Client: The target is coiled-coil-helix-coiled-coil-helix domain-containing protein 7 from Rhipicephalinae, with this sequence: MMTGTSMKTQSLEHAAEQRNNNPCFKEQKLSMKCLEDNGYDYDRCQVYFENFKACKGFWLAIVKDRRKKGIHPALPPLEERDSIKQEYLKQEAQRRRSSGQPGS

The starting design is a 92-residue minibinder: SKKAVDELLGLAKKIDSANIKEQIEITDSAVHIAEKYDSDTAKEIAKELEKALDDLAEAYQFGGKEEQEKVLKSAKKTVKKLILKLLLYLLV

In silico complex, binder last:
């Protein structure tokens, strides 16, 4: 019977769909893991929360810009996301060198 | 709010040792907290929590011991994840 293998494949496909729809899935999972590992003392997890917040802010800005430009889909497909992040990081590094701002 | 964050933290800490009756109470409390917020994120969390609550209540009322333990184990995993998502929604 072939259905047993199909059910396991469906479970993996649902996990991939969740990551595809949430560009900050990894950052969210790390924040939740920090809470579990530290007895829900969220003061110890602030670096993870800040990283998750930064991730959400970045992708929200990308989505808003694409909506203004009429680009579909507004959330970039999974295969475009690394390229978009690397271009942002490159531009941010150039701005820090040009402005002389203290980096973090 | 800070009160909601504190309540969710208290609920999360109780899950690991909860029996089925206690897990019903934890889950019901989490539903009521999520329902206070008018956002798509909170509404979806409340809906998923209600599904878990329904499963627990059915097993408690009509299930045998083995069914209750199976549903309890599954609900602990699901409800903990949902409480943490709600907590992050409030904190971040």
């Amino acid at each position: 019977m072939m259905t047993g293998t199909s059910m396991k494949t469906q479970s993996l496909e649902h996990a991939a769909e969740q990551r595809n729809n949430n560009p900050c899935f990894k950052e969210q999972k790390l924040s939740m893991k920090c809470l579990e590992d530290n007895g829900y003392d969220y003061d110890r997890c602030q670096v993870y929360f800040e990283n998750f917040k930064a991730c959400k802010g970045f992708w929200l800005a990308i989505v808003k810009d694409r909506r203004k430009k009429g680009i579909h889909p507004a959330l970039p497909p999974l295969e475009e996301r690394d390229s978009i992040k690397q271009e942002y990081l490159k531009q941010e590094a150039q701005r820090r060198r040009s402005s002389g701002q203290p980096g973090s | 709010s800070k009160k909601a964050v504190d309540e969710l933290l208290g609920l999360a800490k109780k899950i690991d040792s909860a029996n089925i009756k206690e897990q019903i109470e934890i889950t019901d409390s989490a539903v009521h907290i999520a329902e206070k917020y008018d956002s798509d994120t909170a509404k979806e969390i409340a809906k998923e929590l209600e599904k878990a609550l329904d499963d627990l209540a059915e097993a408690y009322q009509f299930g045998g011991k083995e069914e209750q333990e199976k549903v309890l184990k599954s609900a602990k995993k699901t409800v903990k994840k949902l409480i943490l998502k709600l907590l992050l929604y409030l904190l971040v």

How does it sit on the target?

Consultant: On binder helix 1, L9, A12 and K13 gather around target Y40. On helix 4, L84, L88 and L91, followed by the terminal V92, cover a largely hydrophobic surface that includes target M32, L35, Y42, F49 and F52. These structures and every change in binding come from computation, not measurement.

Client: Binder L84 rests against target M32, L35, E36 and Y40. What does the mutation L84F do?

Consultant: It ranks worse than the start. No reliable binding pose emerges, so its contacts are unknown, but a rigid ring may fit poorly among those four neighbours.

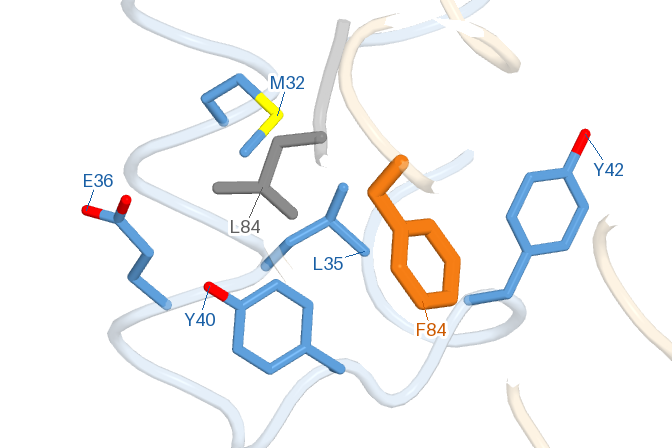
L84F beside target M32, L35, E36 and Y40, with the old side chain gray, the new one orange and target residues blue. These views use one predicted model apiece and draw its polar contacts as dashes; the description keeps to bonds found in a majority of the models.

Client: Binder L88 touches target S31, M32, F49 and F52. How about L88F?

Consultant: That candidate ranks far worse and cannot be placed with confidence. Although the target has aromatic residues nearby, there is probably too little room for another ring.

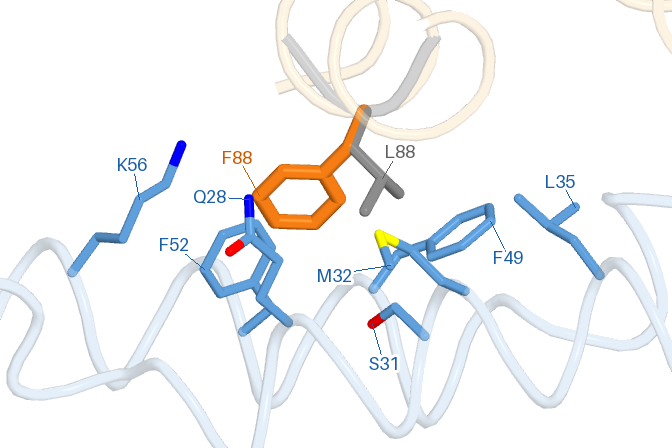
L88F overlaid on the earlier pose, near target S31, M32, F49 and F52.

Client: L84Y/L91D changes the leucine by target M32, L35, E36 and Y40, and the one on target Y42 and F49. What happens?

Consultant: The pair is predicted to be deleterious, with no dependable pose. Tyrosine may crowd its site, and aspartate would put a charge against aromatic rings, but their effects cannot be separated.

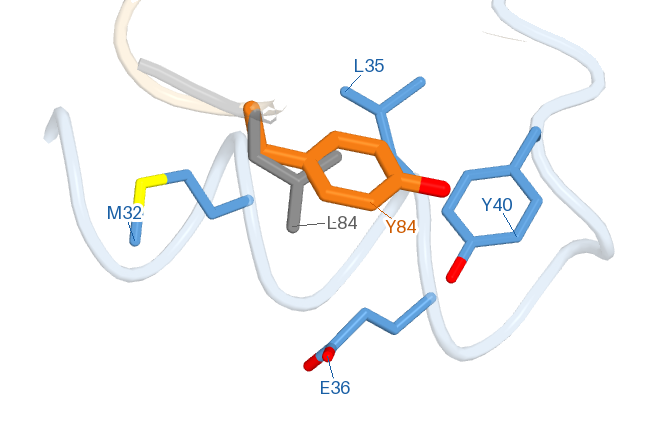
L84Y overlaid on the earlier pose, near target M32, L35, E36 and Y40.

Client: What about L88V, at the leucine facing target S31, M32, F49 and F52?

Consultant: It ranks better and becomes the running best. Valine keeps target S31, M32 and F52 but gives up F49, while binder K85 now reaches target M32. A shorter hydrophobic side chain may let helix 4 settle closer.

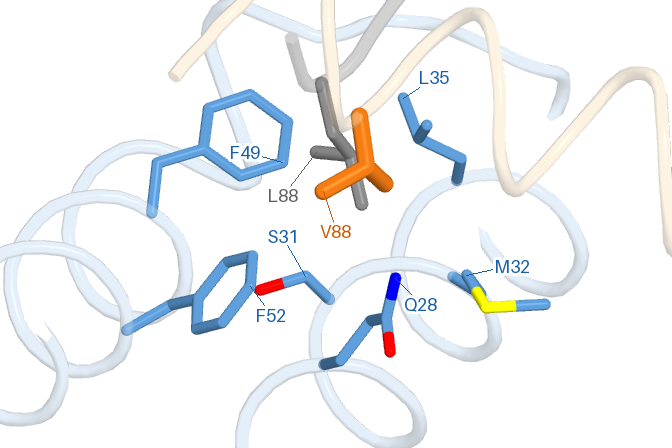
L88V with target S31, M32, F49 and F52.

Client: Binder V92 lies against target F49, F52 and K53. How does V92Q fare?

Consultant: It ranks far worse than the running best, and its placement is uncertain. A polar amide is probably a poor substitute for valine against two phenylalanines.

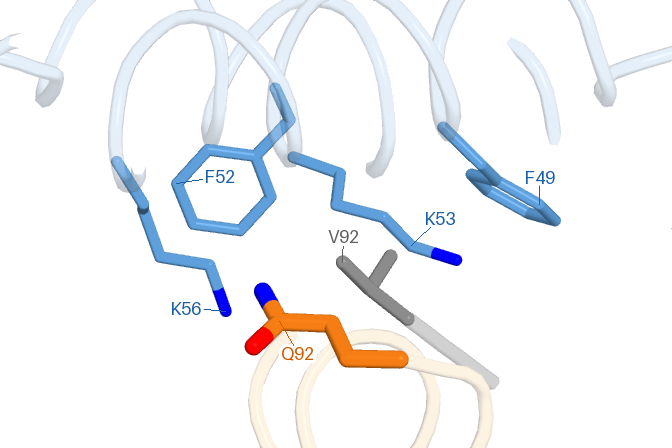
V92Q overlaid on the earlier pose, near target F49, F52, K53 and K56.

Client: Neither binder I24, in helix 2, nor binder Y37, in a loop, consistently touches the target. What comes of I24A/Y37F?

Consultant: The pair is predicted to be beneficial, and both join L88V in the running best. Neither new residue makes steady target contact, so the contacts do not explain the gain, and neither mutation can be credited alone.

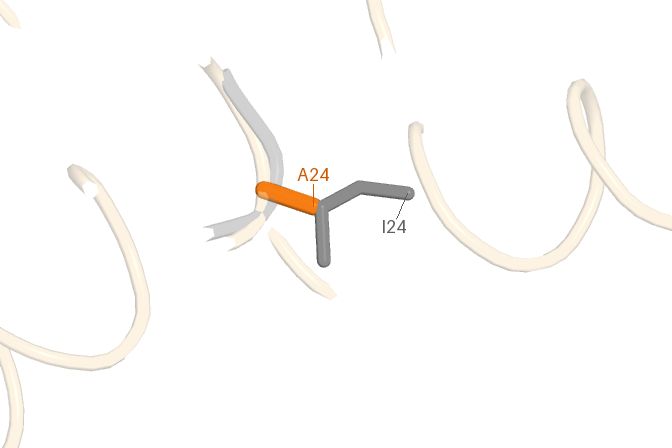
I24A, with no target residue close enough to draw.

Client: Binder L84 meets target M32, L35, E36 and Y40, while V88 meets target S31, M32 and F52. And with L84W/V88N?

Consultant: The candidate ranks far worse and has no convincing pose. Tryptophan's bulk, asparagine's polarity or both could disrupt the hydrophobic packing.

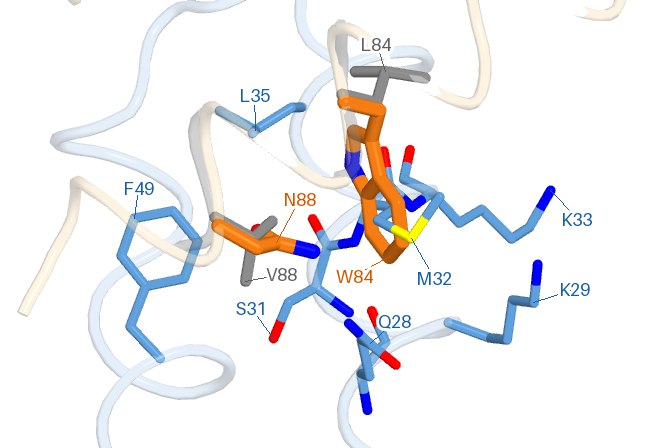
L84W/V88N overlaid on the earlier pose, near target S31, M32, L35 and F49.

Client: H32E/V88L changes a helix 2 histidine without steady target contact and the valine on target S31, M32 and F52. Where does it rank?

Consultant: It ranks worse. Binder E32 stays off the interface, and L88 touches target S31, M32 and F49. Binder K85 loses target M32, and binder L91 loses the contact it has with target L35 in the running best. The longer leucine may prop the helix away, though H32E could also contribute.

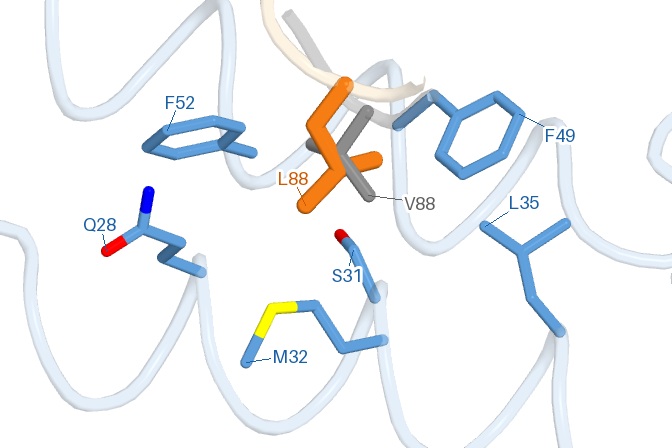
V88L with target S31, M32, F49 and F52.

Client: Binder N19 sits in a loop with no lasting target contact. Does N19E matter?

Consultant: It is predicted to be neutral and is not kept. Glutamate makes no lasting contact either, so its charge probably lies too far away to count.

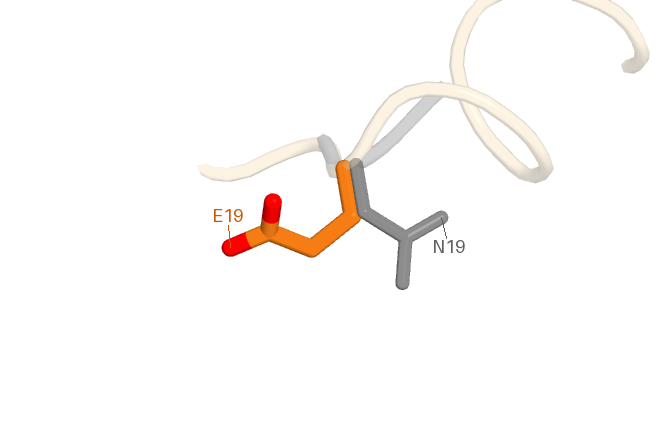
N19E, with no target residue near enough to show.

Client: Binder L9 touches target Y40 and Y42. What does L9M give?

Consultant: It ranks about the same, so leucine stays. Methionine holds target Y40 but loses Y42, while binder L87 gains packing against target Y40. The loss and gain may cancel.

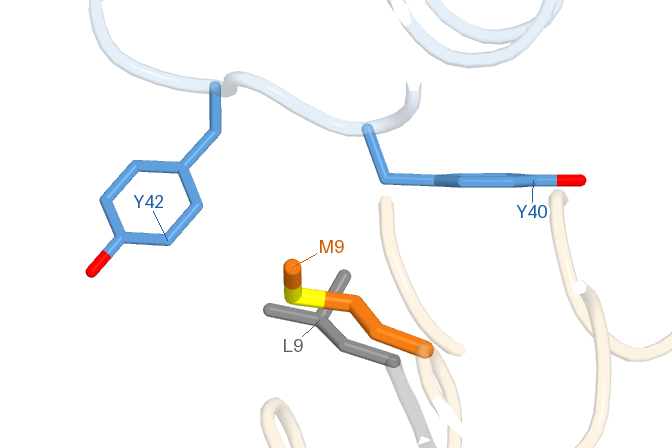
L9M with target Y40 and Y42.

Client: Binder A12 sits against target Y40. How about A12Y?

Consultant: That is predicted to be strongly deleterious, leaving no trustworthy pose. Alanine's methyl group probably allows the target ring a close approach that tyrosine would block.

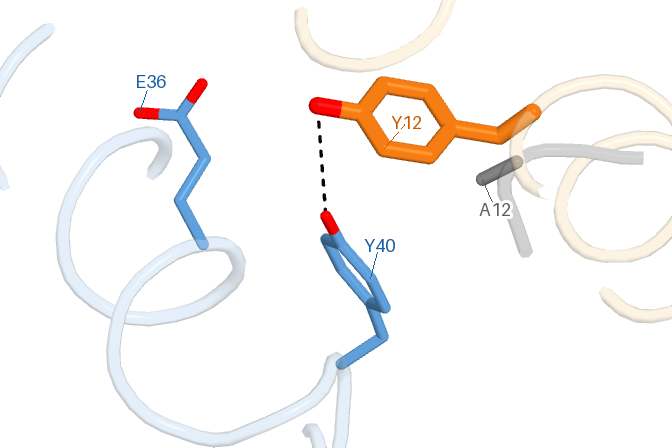
A12Y with target E36 and Y40.

Client: Binder L87, on helix 4, only grazes target L35 and Y40. What happens with L87I?

Consultant: It ranks worse. Isoleucine packs against target L35, but binder L91 loses that residue and binder L84 loses target E36. Branching next to the backbone may gain local contact at the neighbours' expense.

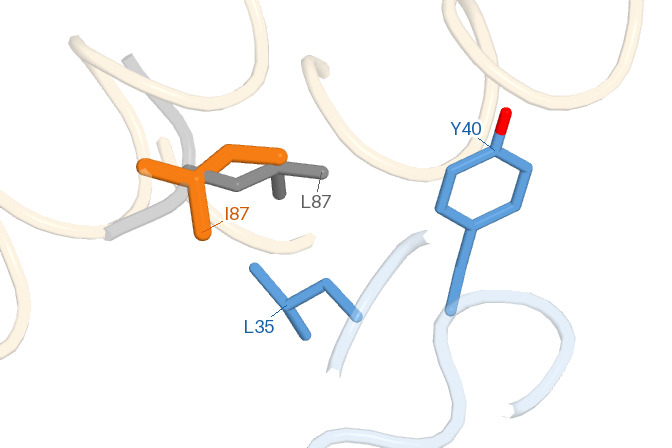
L87I with target L35 and Y40.

Client: And L84M/L87I, which also changes the leucine on target M32, L35, E36 and Y40?

Consultant: This candidate ranks far worse. Binder M84 keeps the same partners, I87 only brushes target L35, and binder L91 loses it. Since L87I alone costs less, methionine appears to add to the penalty, perhaps because its flexible chain fills the site less snugly.

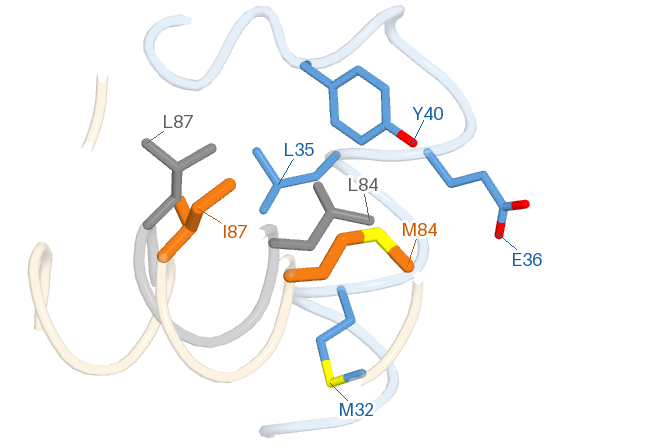
L84M/L87I with target M32, L35, E36 and Y40.

Client: What does V92W do to the terminal contact with target F49, F52 and K53?

Consultant: The prediction is strongly deleterious, with no well-defined pose. Taken with V92Q, this suggests that the site needs a compact side chain as well as a nonpolar one.

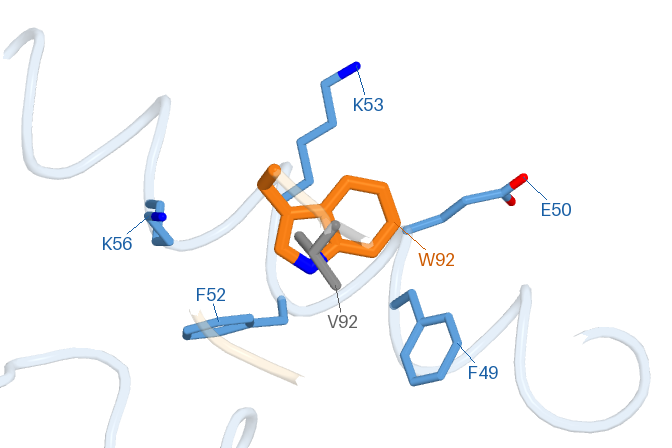
V92W with target F49, F52 and K53.

Client: Binder K85 leans on target M32. How does K85R compare?

Consultant: It ranks about level with the running best and is not carried forward. Arginine also touches target M32, probably because both side chains offer a similar hydrocarbon stem.

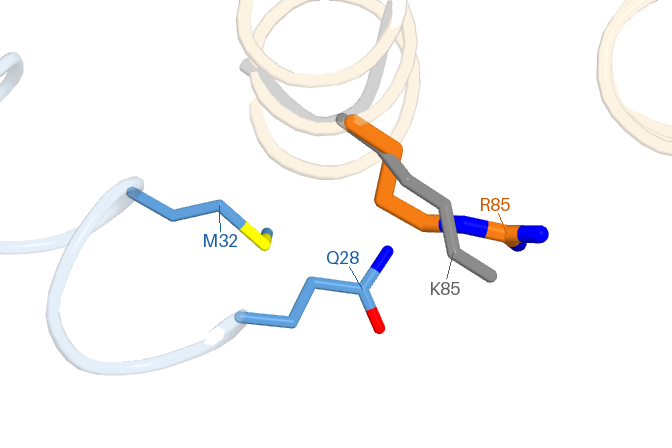
K85R with target Q28 and M32.

Client: What about A12Q, at the alanine against target Y40?

Consultant: It ranks far worse. Glutamine packs against target Y40 and hydrogen bonds to it, but binder K13 loses that ring and binder L9 loses target Y42. As with tyrosine, size is the likely problem, and the hydrogen bond seems not to repay the lost packing.

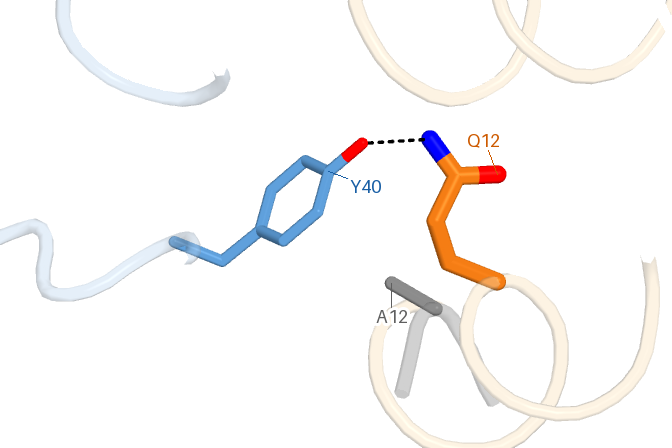
A12Q with target Y40.

Client: Binder V88 contacts target S31, M32 and F52. What does V88L do by itself?

Consultant: It is predicted to be deleterious. Leucine keeps those partners and adds target F49, yet binder K85 again loses target M32 and binder L91 loses target L35. Those losses therefore do not require H32E, which supports the idea that valine lets its neighbours approach.

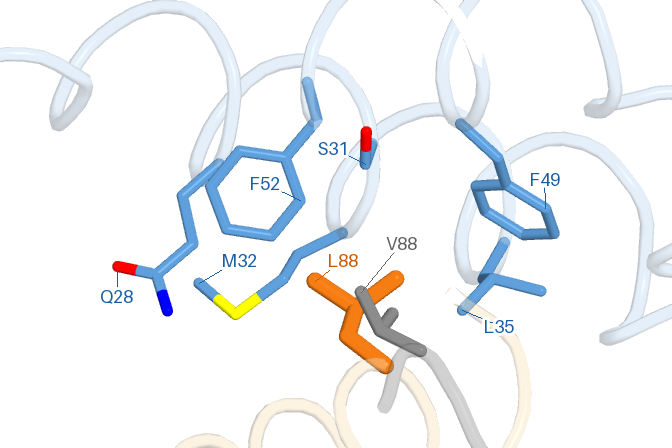
V88L with target S31, M32, L35, F49 and F52.

Client: How does L9I fare, at the leucine spanning target Y40 and Y42?

Consultant: It ranks better and is carried into the running best. Isoleucine holds both tyrosines, and binder L87 gains packing against target Y40. L9M brings the same gain but gives up target Y42, so keeping both rings may make the difference.

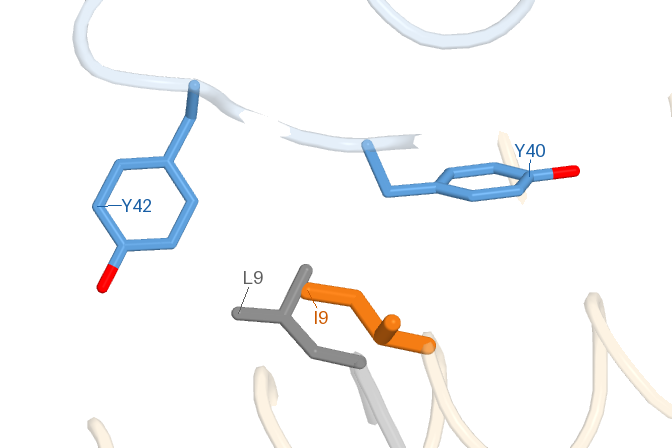
L9I with target Y40 and Y42.

Client: With binder I9 now on target Y40 and Y42, what does I9Y do?

Consultant: The candidate ranks far worse. Tyrosine touches only target Y40, and binder K13 loses its contact with that ring. An aromatic side chain is probably too bulky to sit against both target tyrosines.

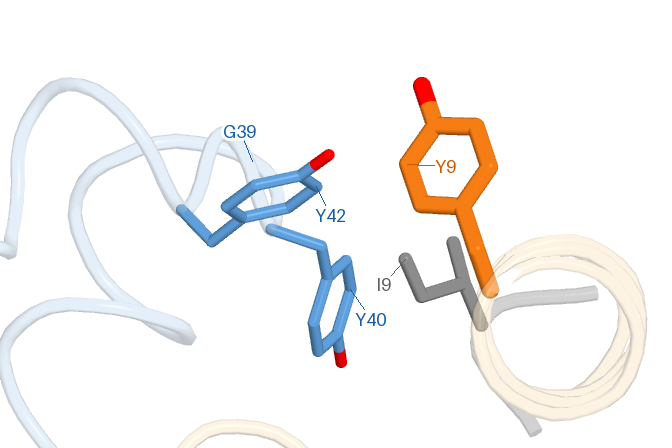
I9Y with target G39, Y40 and Y42.

Client: Which design is best overall?

Consultant: The one carrying L9I/I24A/Y37F/L88V, which ranks far better than the start: SKKAVDELIGLAKKIDSANIKEQAEITDSAVHIAEKFDSDTAKEIAKELEKALDDLAEAYQFGGKEEQEKVLKSAKKTVKKLILKLLVYLLV

Its interface is predicted with confidence. Binder I9, A12, K13, L84 and L87 surround target Y40, while binder V5, I9 and L91 meet target Y42. Helix 4 and the terminal valine cover target M32, L35, F49 and F52, and binder K80 forms a salt bridge with target E36.

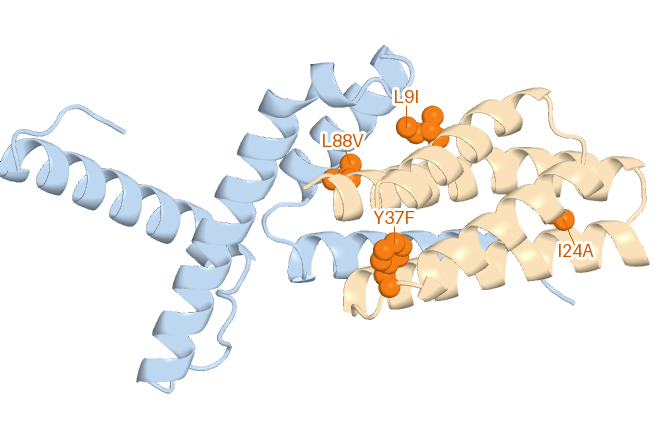
The whole final complex, with the target pale blue, the binder pale orange and side chains that differ from the start as orange spheres.

Client: What does this target want from a binder?

Consultant: The predictions favor compact aliphatic side chains fitted closely against the target's rings and hydrophobic helices. On binder helix 1, that means isoleucine at 9 to span target Y40 and Y42, and alanine at 12 to leave room for target Y40. On helix 4, they favor leucine at 84 and 87 and valine at 88, with another valine at the terminal position 92. Lysine and arginine serve about equally at 85. Leucine at 91 links target L35, Y42 and F49, though its only replacement comes in a pair.

The predictions argue against aromatic residues at binder positions 9, 12, 84, 88 and 92, and against glutamine at 12 or 92. Polar or charged residues at 88 and 91 also look unfavorable, on the weaker evidence of paired mutations. Throughout, they favor side chains that let their neighbours keep packing over those that add a contact of their own at the neighbours' expense.